# Fitting a nanobody to ribosomal protein uS8c

How does a binder cover a greasy patch that is interrupted by charged side chains and exposed backbone? Burying hydrocarbon is favourable, but polar groups stripped of water need new partners. This site on small ribosomal subunit protein uS8c, from flowering plants (Mesangiospermae), poses that problem.

Target sequence: MQFFPGYISMVRVSVLNDALKSMYNAEKRGKRQVMIRPSSKVIIKFLLVMQKHGYIGEFEYVDDHRAGKIVVELNGRLNKCGVISPRFDVGIKEIEPWTARLLPSRQFGYIVLTTSAGIMDHEEARRKNVGGKVLGFFY

Starting nanobody: QVQLQESGGGLVQAGGSLRLSCAASGNTFGLNLMGWYRQAPGKEREFVAAILLGGSTKYADSVKGRFTISRDNAKNTVYLQMNSLKPEDTAVYYCASILIDYWGQGTQVTVSS

A model of the two together, with the target as the first chain:
């Protein structure tokens, strides 16, 4: 049995990326739902931000006695989503220049950040006057 | 689609300098966040530097103060000026369109003692 000290953290980054790719591919194909496996707290929090803005429908965690599964309802509103790697540190003053270049329009689409106050979109981060690390985007 | 072509790699003595270039074309949105990554033999690919279209930059701690990323938007070209090179900088350097997760073929940089 081999132990790879960094393996778990690499899997978590890969897991979020795989989840978002699956959602993008499923939406692109016109699917009504997509299964995400395994689940993680980061994935769930990312989905909550997407759901808050109406880019996905309901989602449900399913205990499979493993790392869990999430079934996500797709509503045709998700144009694209993805992870940005590495998780760049973005201060409060840097949020606006980054959103301007990472999104196709300032008026819709969202950058998702991990901050000291939790995982949130760039609009919430500005309101709470916090910076953080960029996780990804959706629009 | 994006096309990326790196150049400028080579052999250099420790303490020396090299300038890498990345000619980019295609999807203009994909060019908004460009970067350099590197991979040494037997190691994982690591981030080096990134630049936004507006000029904002980010650097890995290991290269801050020694490397400078820049871009010429008229030529759609991204540069990595590497100064004070060390043997541990030896790697294949990849230009990347970070938003679409696309890398070029890479250019070898070898820093001799």
């Amino acid at each position: 049995m081999q132990f790879f000290p960094g393996y778990i953290s690499m899997v978590r980054v890969s897991v979020l990326n795989d989840a978002l790719k699956s959602m993008y591919n499923a939406e692109k194909r016109g699917k009504r739902q997509v299964m995400i496996r395994p689940s993680s707290k980061v994935i769930i929090k990312f989905l909550l931000v997407m759901q808050k803005h109406g880019y996905i429908g309901e989602f449900e965690y399913v205990d499979d006695h493993r790392a869990g599964k999430i079934v996500v309802e797709l509503n045709g509103r998700l144009n694209k989503c993805g992870v940005i790697s590495p998780r760049f540190d973005v201060g409060i003053k840097e949020i606006e220049p980054w959103t301007a270049r990472l999104l196709p329009s300032r008026q819709f689409g969202y950058i998702v950040l991990t901050t000291s106050a939790g995982i949130m979109d760039h609009e919430e981060a500005r309101r709470k006057n916090v910076g953080g690390k960029v996780l990804g985007f959706f629009y | 689609q994006v096309q990326l072509q790196e150049s400028g790699g080579g052999l250099v003595q420790a303490g020396g300098s090299l300038r890498l270039s990345c000619a980019a074309s295609g999807n203009t949105f994909g060019l908004n966040l460009m970067g350099w990554y590197r991979q040494a033999p037997g190691k994982e690919r690591e981030f080096v530097a990134a630049i936004l279209l507006g000029g904002s930059t980010k650097y890995a701690d290991s290269v801050k103060g020694r490397f400078t990323i820049s871009r010429d938007n008229a030529k759609n070209t991204v540069y990595l000026q590497m100064n004070s090179l060390k043997p541990e900088d030896t790697a294949v350097y990849y230009c990347a369109s970070i938003l679409i997760d696309y890398w070029g073929q890479g250019t070898q940089v070898t820093v001799s003692s």

All structures and binding outcomes here come from computation, not measurement. Numbering runs sequentially along each chain and follows no antibody scheme. Each variant is built on and compared with the reference, the best design so far, and its mutations carry forward only if it becomes the new reference.

## CDR3 and the other binding loops

What's the verdict on F29A/L99N?

Prediction: Unfavourable, with much weaker binding. In the starting design, binder F29 lies against target L102, L103 and P104, while binder L99 meets target I84 and L102. The variant cannot be placed reliably on the target. Both mutations remove hydrophobic surface, a plausible cause, but their effects cannot be separated.

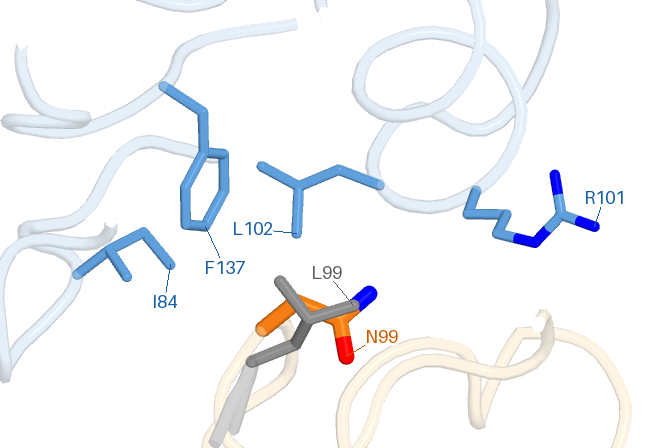
L99N beside target I84, R101, L102 and F137, with the old side chain gray, the new one orange and target residues blue. The close-ups each come from a single predicted structure, whose polar contacts are dashed; the discussion ignores those that don't recur across predictions.

How does binding shift, if at all, with L99I?

Prediction: It shifts upward, and this variant becomes the reference. Leucine at this CDR3 position touches target I84 and L102, whereas isoleucine keeps only L102. Branching closer to the backbone may suit the loop, but the contacts do not explain the gain.

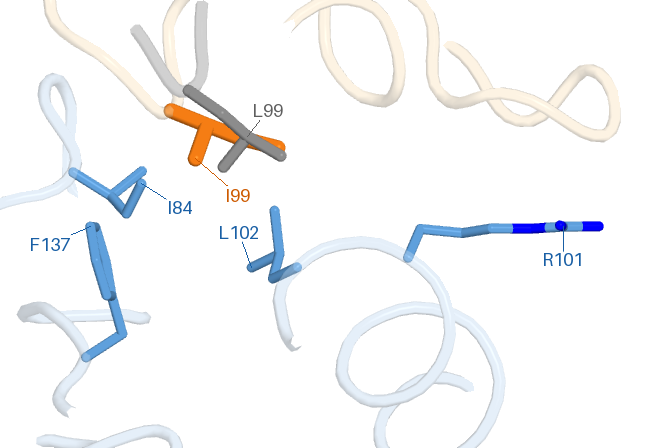
L99I among target I84, R101, L102 and F137.

Can S56I/D101N out-bind the reference?

Prediction: Yes, it can, and both mutations carry forward. In CDR2, serine only grazes target E94 and W98, while isoleucine rests against E94 and P97. In CDR3, aspartate's salt bridge to target K21 gives way to asparagine's faint contact with target N17. Binder L33, E44 and L52 also gain contacts with target I84, M10 and P97, respectively. The added packing may outweigh the lost ion pair, though neither mutation is tested alone.

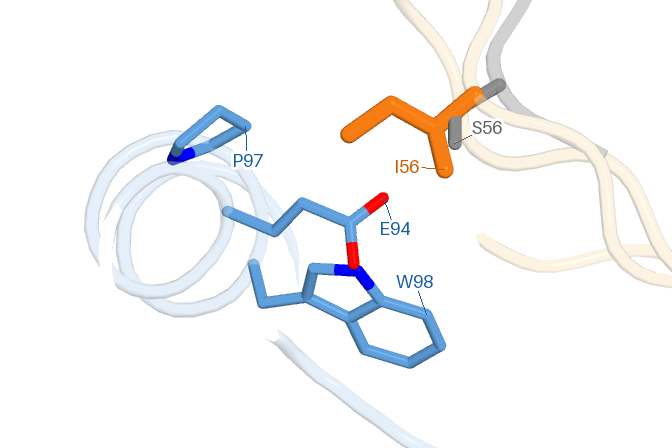
S56I with target E94, P97 and W98.

## CDR2 and the target helix

What's the verdict on L52F/K58E?

Prediction: Strongly unfavourable. Binder L52 normally nestles against target P97, W98 and R101. Binder K58 lies on target F88 and W98, hydrogen-bonds to the D89 backbone and forms a salt bridge with E94. No dependable pose emerges for the variant. Phenylalanine may crowd the helix, and glutamate may repel target E94.

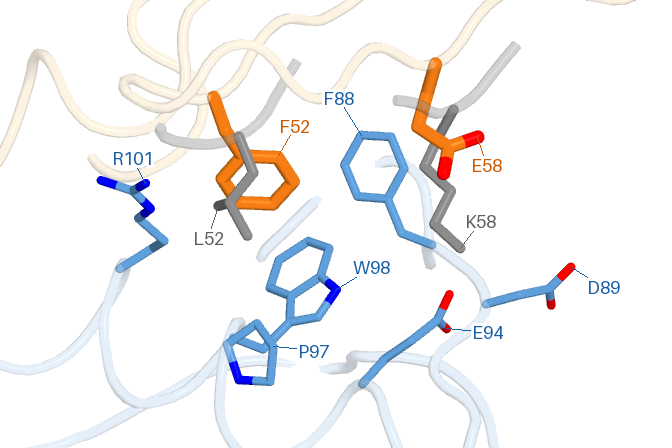
L52F/K58E amid target F88, D89, E94, P97, W98 and R101.

Which way, if any, does binding move with L53D/I99F?

Prediction: Sharply downward. Binder D53 gains a salt bridge to target R101 but loses the backbone hydrogen bond that L53 makes to it. Binder I99 touches target L102 and F137 in this reference, and phenylalanine adds I84 and Y139. Meanwhile, binder L33 loses target I84 and binder K58 loses target W98. The new contacts may come at the expense of the surrounding fit.

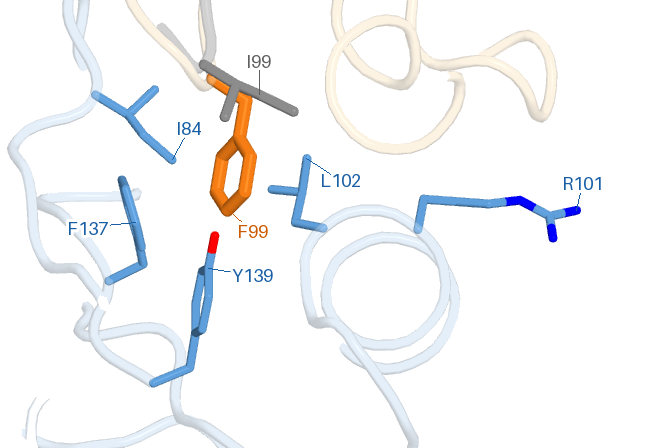
I99F with target I84, R101, L102, F137 and Y139.

Can L53W/I56Y beat the reference?

Prediction: No, it falls far short. Binder L53 sits on target R101, and binder I56 on target E94 and P97. With aromatic rings at both positions, the binding mode is uncertain. One or both may be too bulky beside the helix.

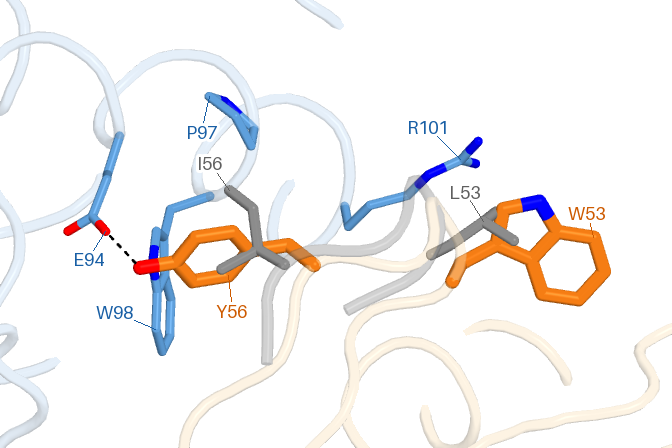
L53W/I56Y near target E94, P97, W98 and R101.

## Loops around the hydrophobic patch

How does I100T fare?

Prediction: Neutral. Binding is about the same, and the reference stays. Neither isoleucine nor threonine at this CDR3 position keeps steady contact with the target, which probably explains the tolerance. Binder E44 loses its contact with target M10 at no evident cost.

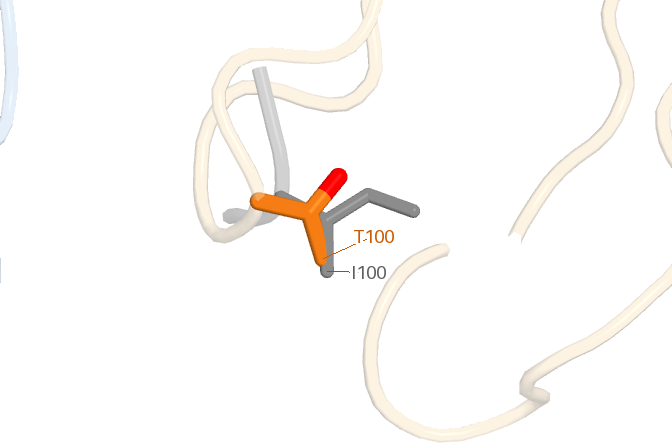
I100T, with no target residue close enough to draw.

How does binding respond to L33I/I99S?

Prediction: It drops steeply. In the reference, binder L33 covers target I84 and W98, and binder I99 covers target L102 and F137. The variant has no trustworthy placement. Isoleucine reshapes the first contact surface and serine offers much less to the second, so either could be responsible.

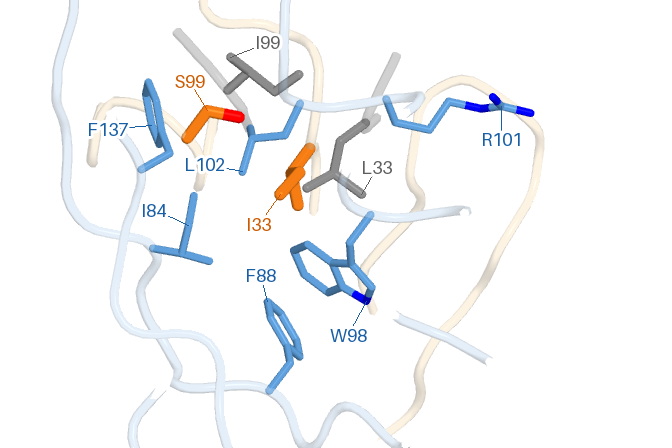
L33I/I99S among target I84, F88, W98, R101, L102 and F137.

Can L52K out-bind the reference?

Prediction: No, it trails by a wide margin. Leucine fits against target P97, W98 and R101, whereas lysine yields no convincing complex. This single mutation shows that binder position 52 is sensitive, probably because it puts a positive charge against nonpolar rings and beside an arginine.

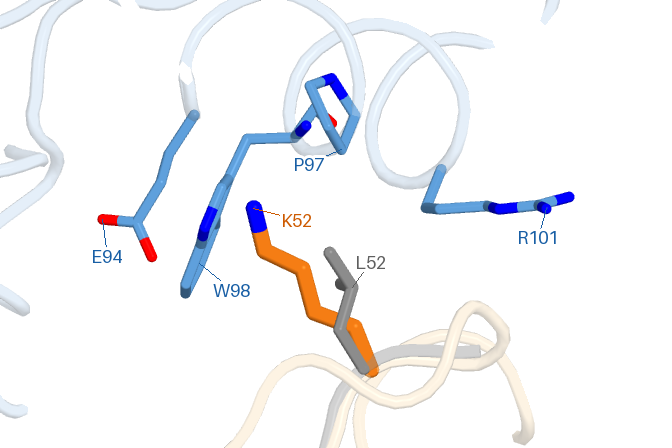
L52K laid onto the reference pose, with target E94, P97, W98 and R101.

What's the verdict on F29Y/L53M?

Prediction: Unfavourable, with far weaker binding. Binder F29 contacts target L102 and L103, and binder L53 contacts target R101. The variant's pose is too uncertain to read. Tyrosine's hydroxyl may be awkward to bury, and flexible methionine may fit less snugly than leucine.

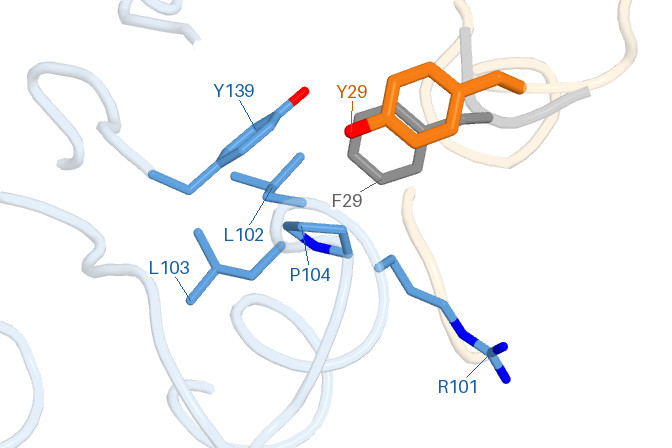
F29Y laid onto the reference pose, with target R101, L102, L103, P104 and Y139.

## CDR2 beside the target's charges

How does binding shift, if at all, with G54D/K58N?

Prediction: It shifts far downward. Binder G54 only brushes target R101, while binder K58 engages target F88, D89, E94 and W98. No reliable arrangement is found for the variant. Asparagine lacks lysine's reach and charge, and replacing glycine could also strain the loop.

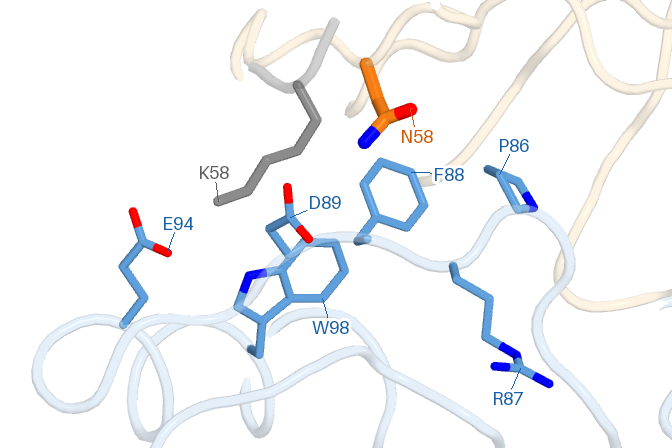
K58N beside target P86, R87, F88, D89, E94 and W98.

Can L53N/N101I outdo the reference?

Prediction: No, it falls short. Binder N53 keeps the backbone hydrogen bond to target R101 but loses leucine's packing there. Binder I101 skims target N17, as asparagine does, and also V83. The pose shifts. Losing hydrocarbon contact with the arginine may contribute, though the second mutation could matter too.

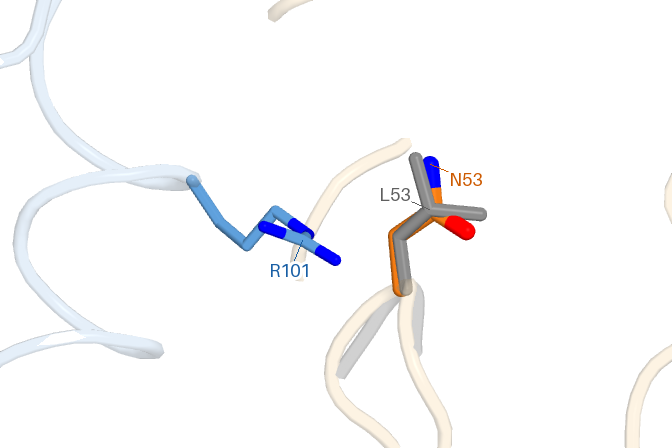
L53N next to target R101.

## CDR1 and CDR3 at target I84 and L102

What's the verdict on L33I/I100T?

Prediction: Unfavourable, with much weaker binding. Binder L33 touches target I84 and W98; isoleucine keeps W98 but trades I84 for R101 and L102. The pose moves, and binder E44 and L52 lose target M10 and P97, respectively. Binder position 100 still has no steady contact. Since I100T alone is neutral, L33I is the likely cause, suggesting that shape matters even between isomers.

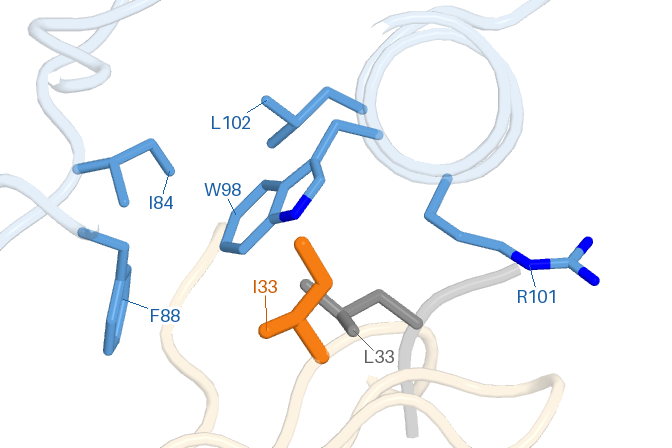
L33I with target I84, F88, W98, R101 and L102.

Which way, if any, does binding move with I99Q/I100T?

Prediction: Upward, and this variant becomes the reference. Binder Q99 retains isoleucine's contacts with target L102 and F137, adds I84 and hydrogen-bonds to the L102 backbone. Binder T100 makes no lasting contact, and binder K58 loses target W98. Because I100T alone is neutral, the gain points to glutamine, whose methylenes can pack while its amide reaches a backbone partner.

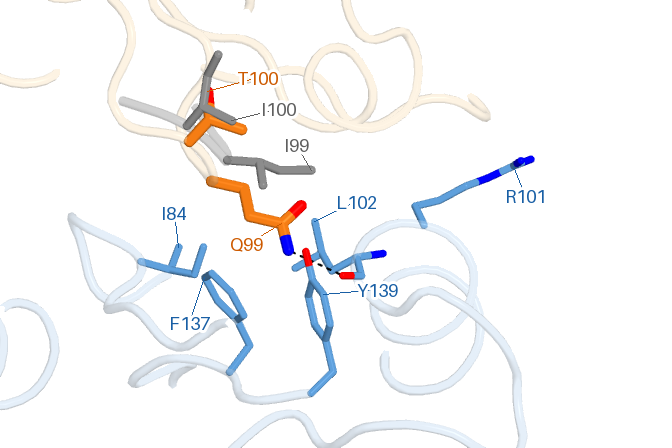
I99Q/I100T near target I84, R101, L102, F137 and Y139.

Can L33I/Q99N out-bind the reference?

Prediction: No, it falls far behind. Asparagine, one methylene shorter than glutamine, loses the backbone hydrogen bond and merely grazes target K80, R101, L102 and F137. Binder I33 again gives up target I84 for R101, and binder F29 loses target L102, L103 and P104. Shorter reach may hurt, but L33I is already suspect.

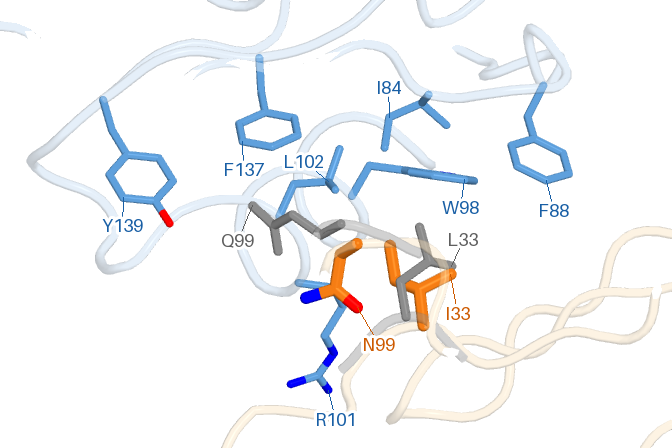
L33I/Q99N amid target I84, F88, W98, R101, L102, F137 and Y139.

## The helix and its flanking loops

How does L52A/L53I fare?

Prediction: Very unfavourably. Of leucine's target partners P97, W98 and R101, binder A52 keeps only R101. Binder I53 retains the backbone hydrogen bond to that arginine but stops packing against it. The nanobody shifts, gaining some contacts with target I84, P86 and F88 while losing others with F88, E94 and L102. The rearrangement apparently cannot compensate for poorer coverage of the helix.

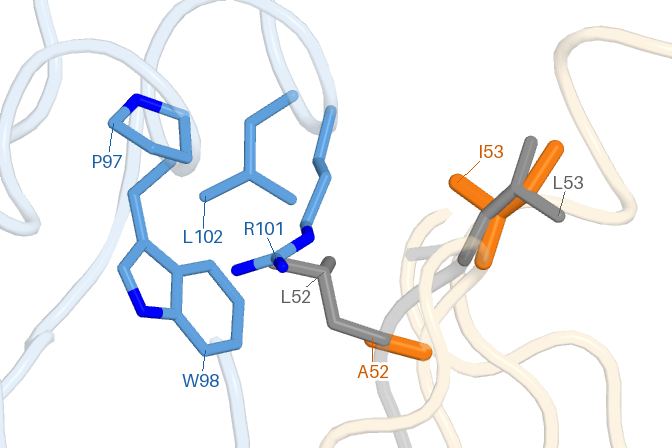
L52A/L53I beside target P97, W98, R101 and L102.

How does binding respond to F29Y/K58N?

Prediction: It weakens greatly. Binder Y29 hydrogen-bonds to the target L102 backbone but gives up phenylalanine's packing on L102, L103, P104 and Y139. Binder N58 still touches target F88, yet loses the D89 hydrogen bond and E94 salt bridge. The new bond seems a poor exchange for these combined losses.

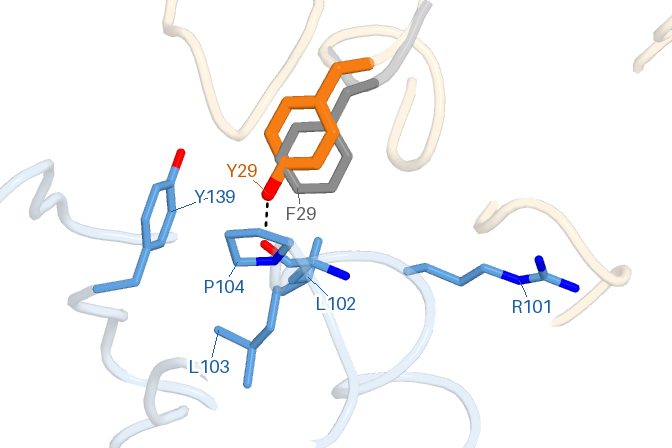
F29Y with target R101, L102, L103, P104 and Y139.

Can K58M/Q99F beat the reference?

Prediction: No, it is far weaker. Methionine cannot reproduce binder K58's polar links to target D89 and E94, nor can phenylalanine make binder Q99's hydrogen bond to target L102. Those losses are a plausible cause, but the variant gives no credible pose to inspect.

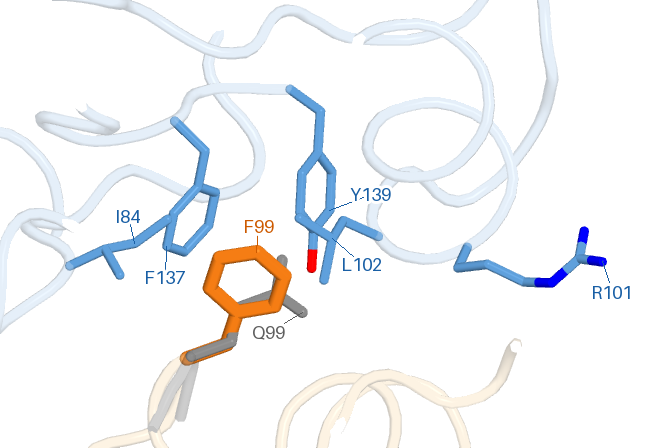
Q99F among target I84, R101, L102, F137 and Y139.

## The whole interface

The best design overall is S56I/L99Q/I100T/D101N. It is predicted to bind far better than the starting nanobody, and its interface is modelled with confidence.

Final sequence: QVQLQESGGGLVQAGGSLRLSCAASGNTFGLNLMGWYRQAPGKEREFVAAILLGGITKYADSVKGRFTISRDNAKNTVYLQMNSLKPEDTAVYYCASIQTNYWGQGTQVTVSS

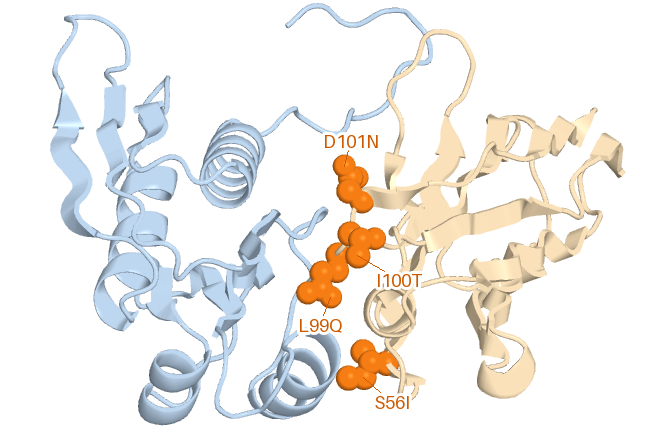
The final complex, with the target pale blue, the binder pale orange and side chains that differ from the start as orange spheres.

The predictions favour closely fitted nonpolar side chains along the target's helix and loops. Binder L33 covers target I84, W98 and L102, and binder L52 covers target P97, W98 and R101. Phenylalanine at binder position 29, leucine at 53 and isoleucine at 56 extend this surface, though their evidence comes only from paired mutations. Binder Y37, F47, A50 and I98 meet the target's S85 to F88 loop and are never varied.

Polar side chains are favoured where they can both pack and reach a partner. Glutamine at binder position 99 finds the target L102 backbone, and lysine at 58 finds the target D89 backbone and E94. Binder position 100 accepts isoleucine or threonine, and the salt bridge from binder position 101 appears dispensable alongside S56I.

The clearest things to avoid on the binder are lysine at 52 and isoleucine at 33. With less certainty about individual blame, the predictions also disfavour replacing F29, L53 or K58, enlarging or shrinking L52, and putting a short polar or aromatic side chain at 99.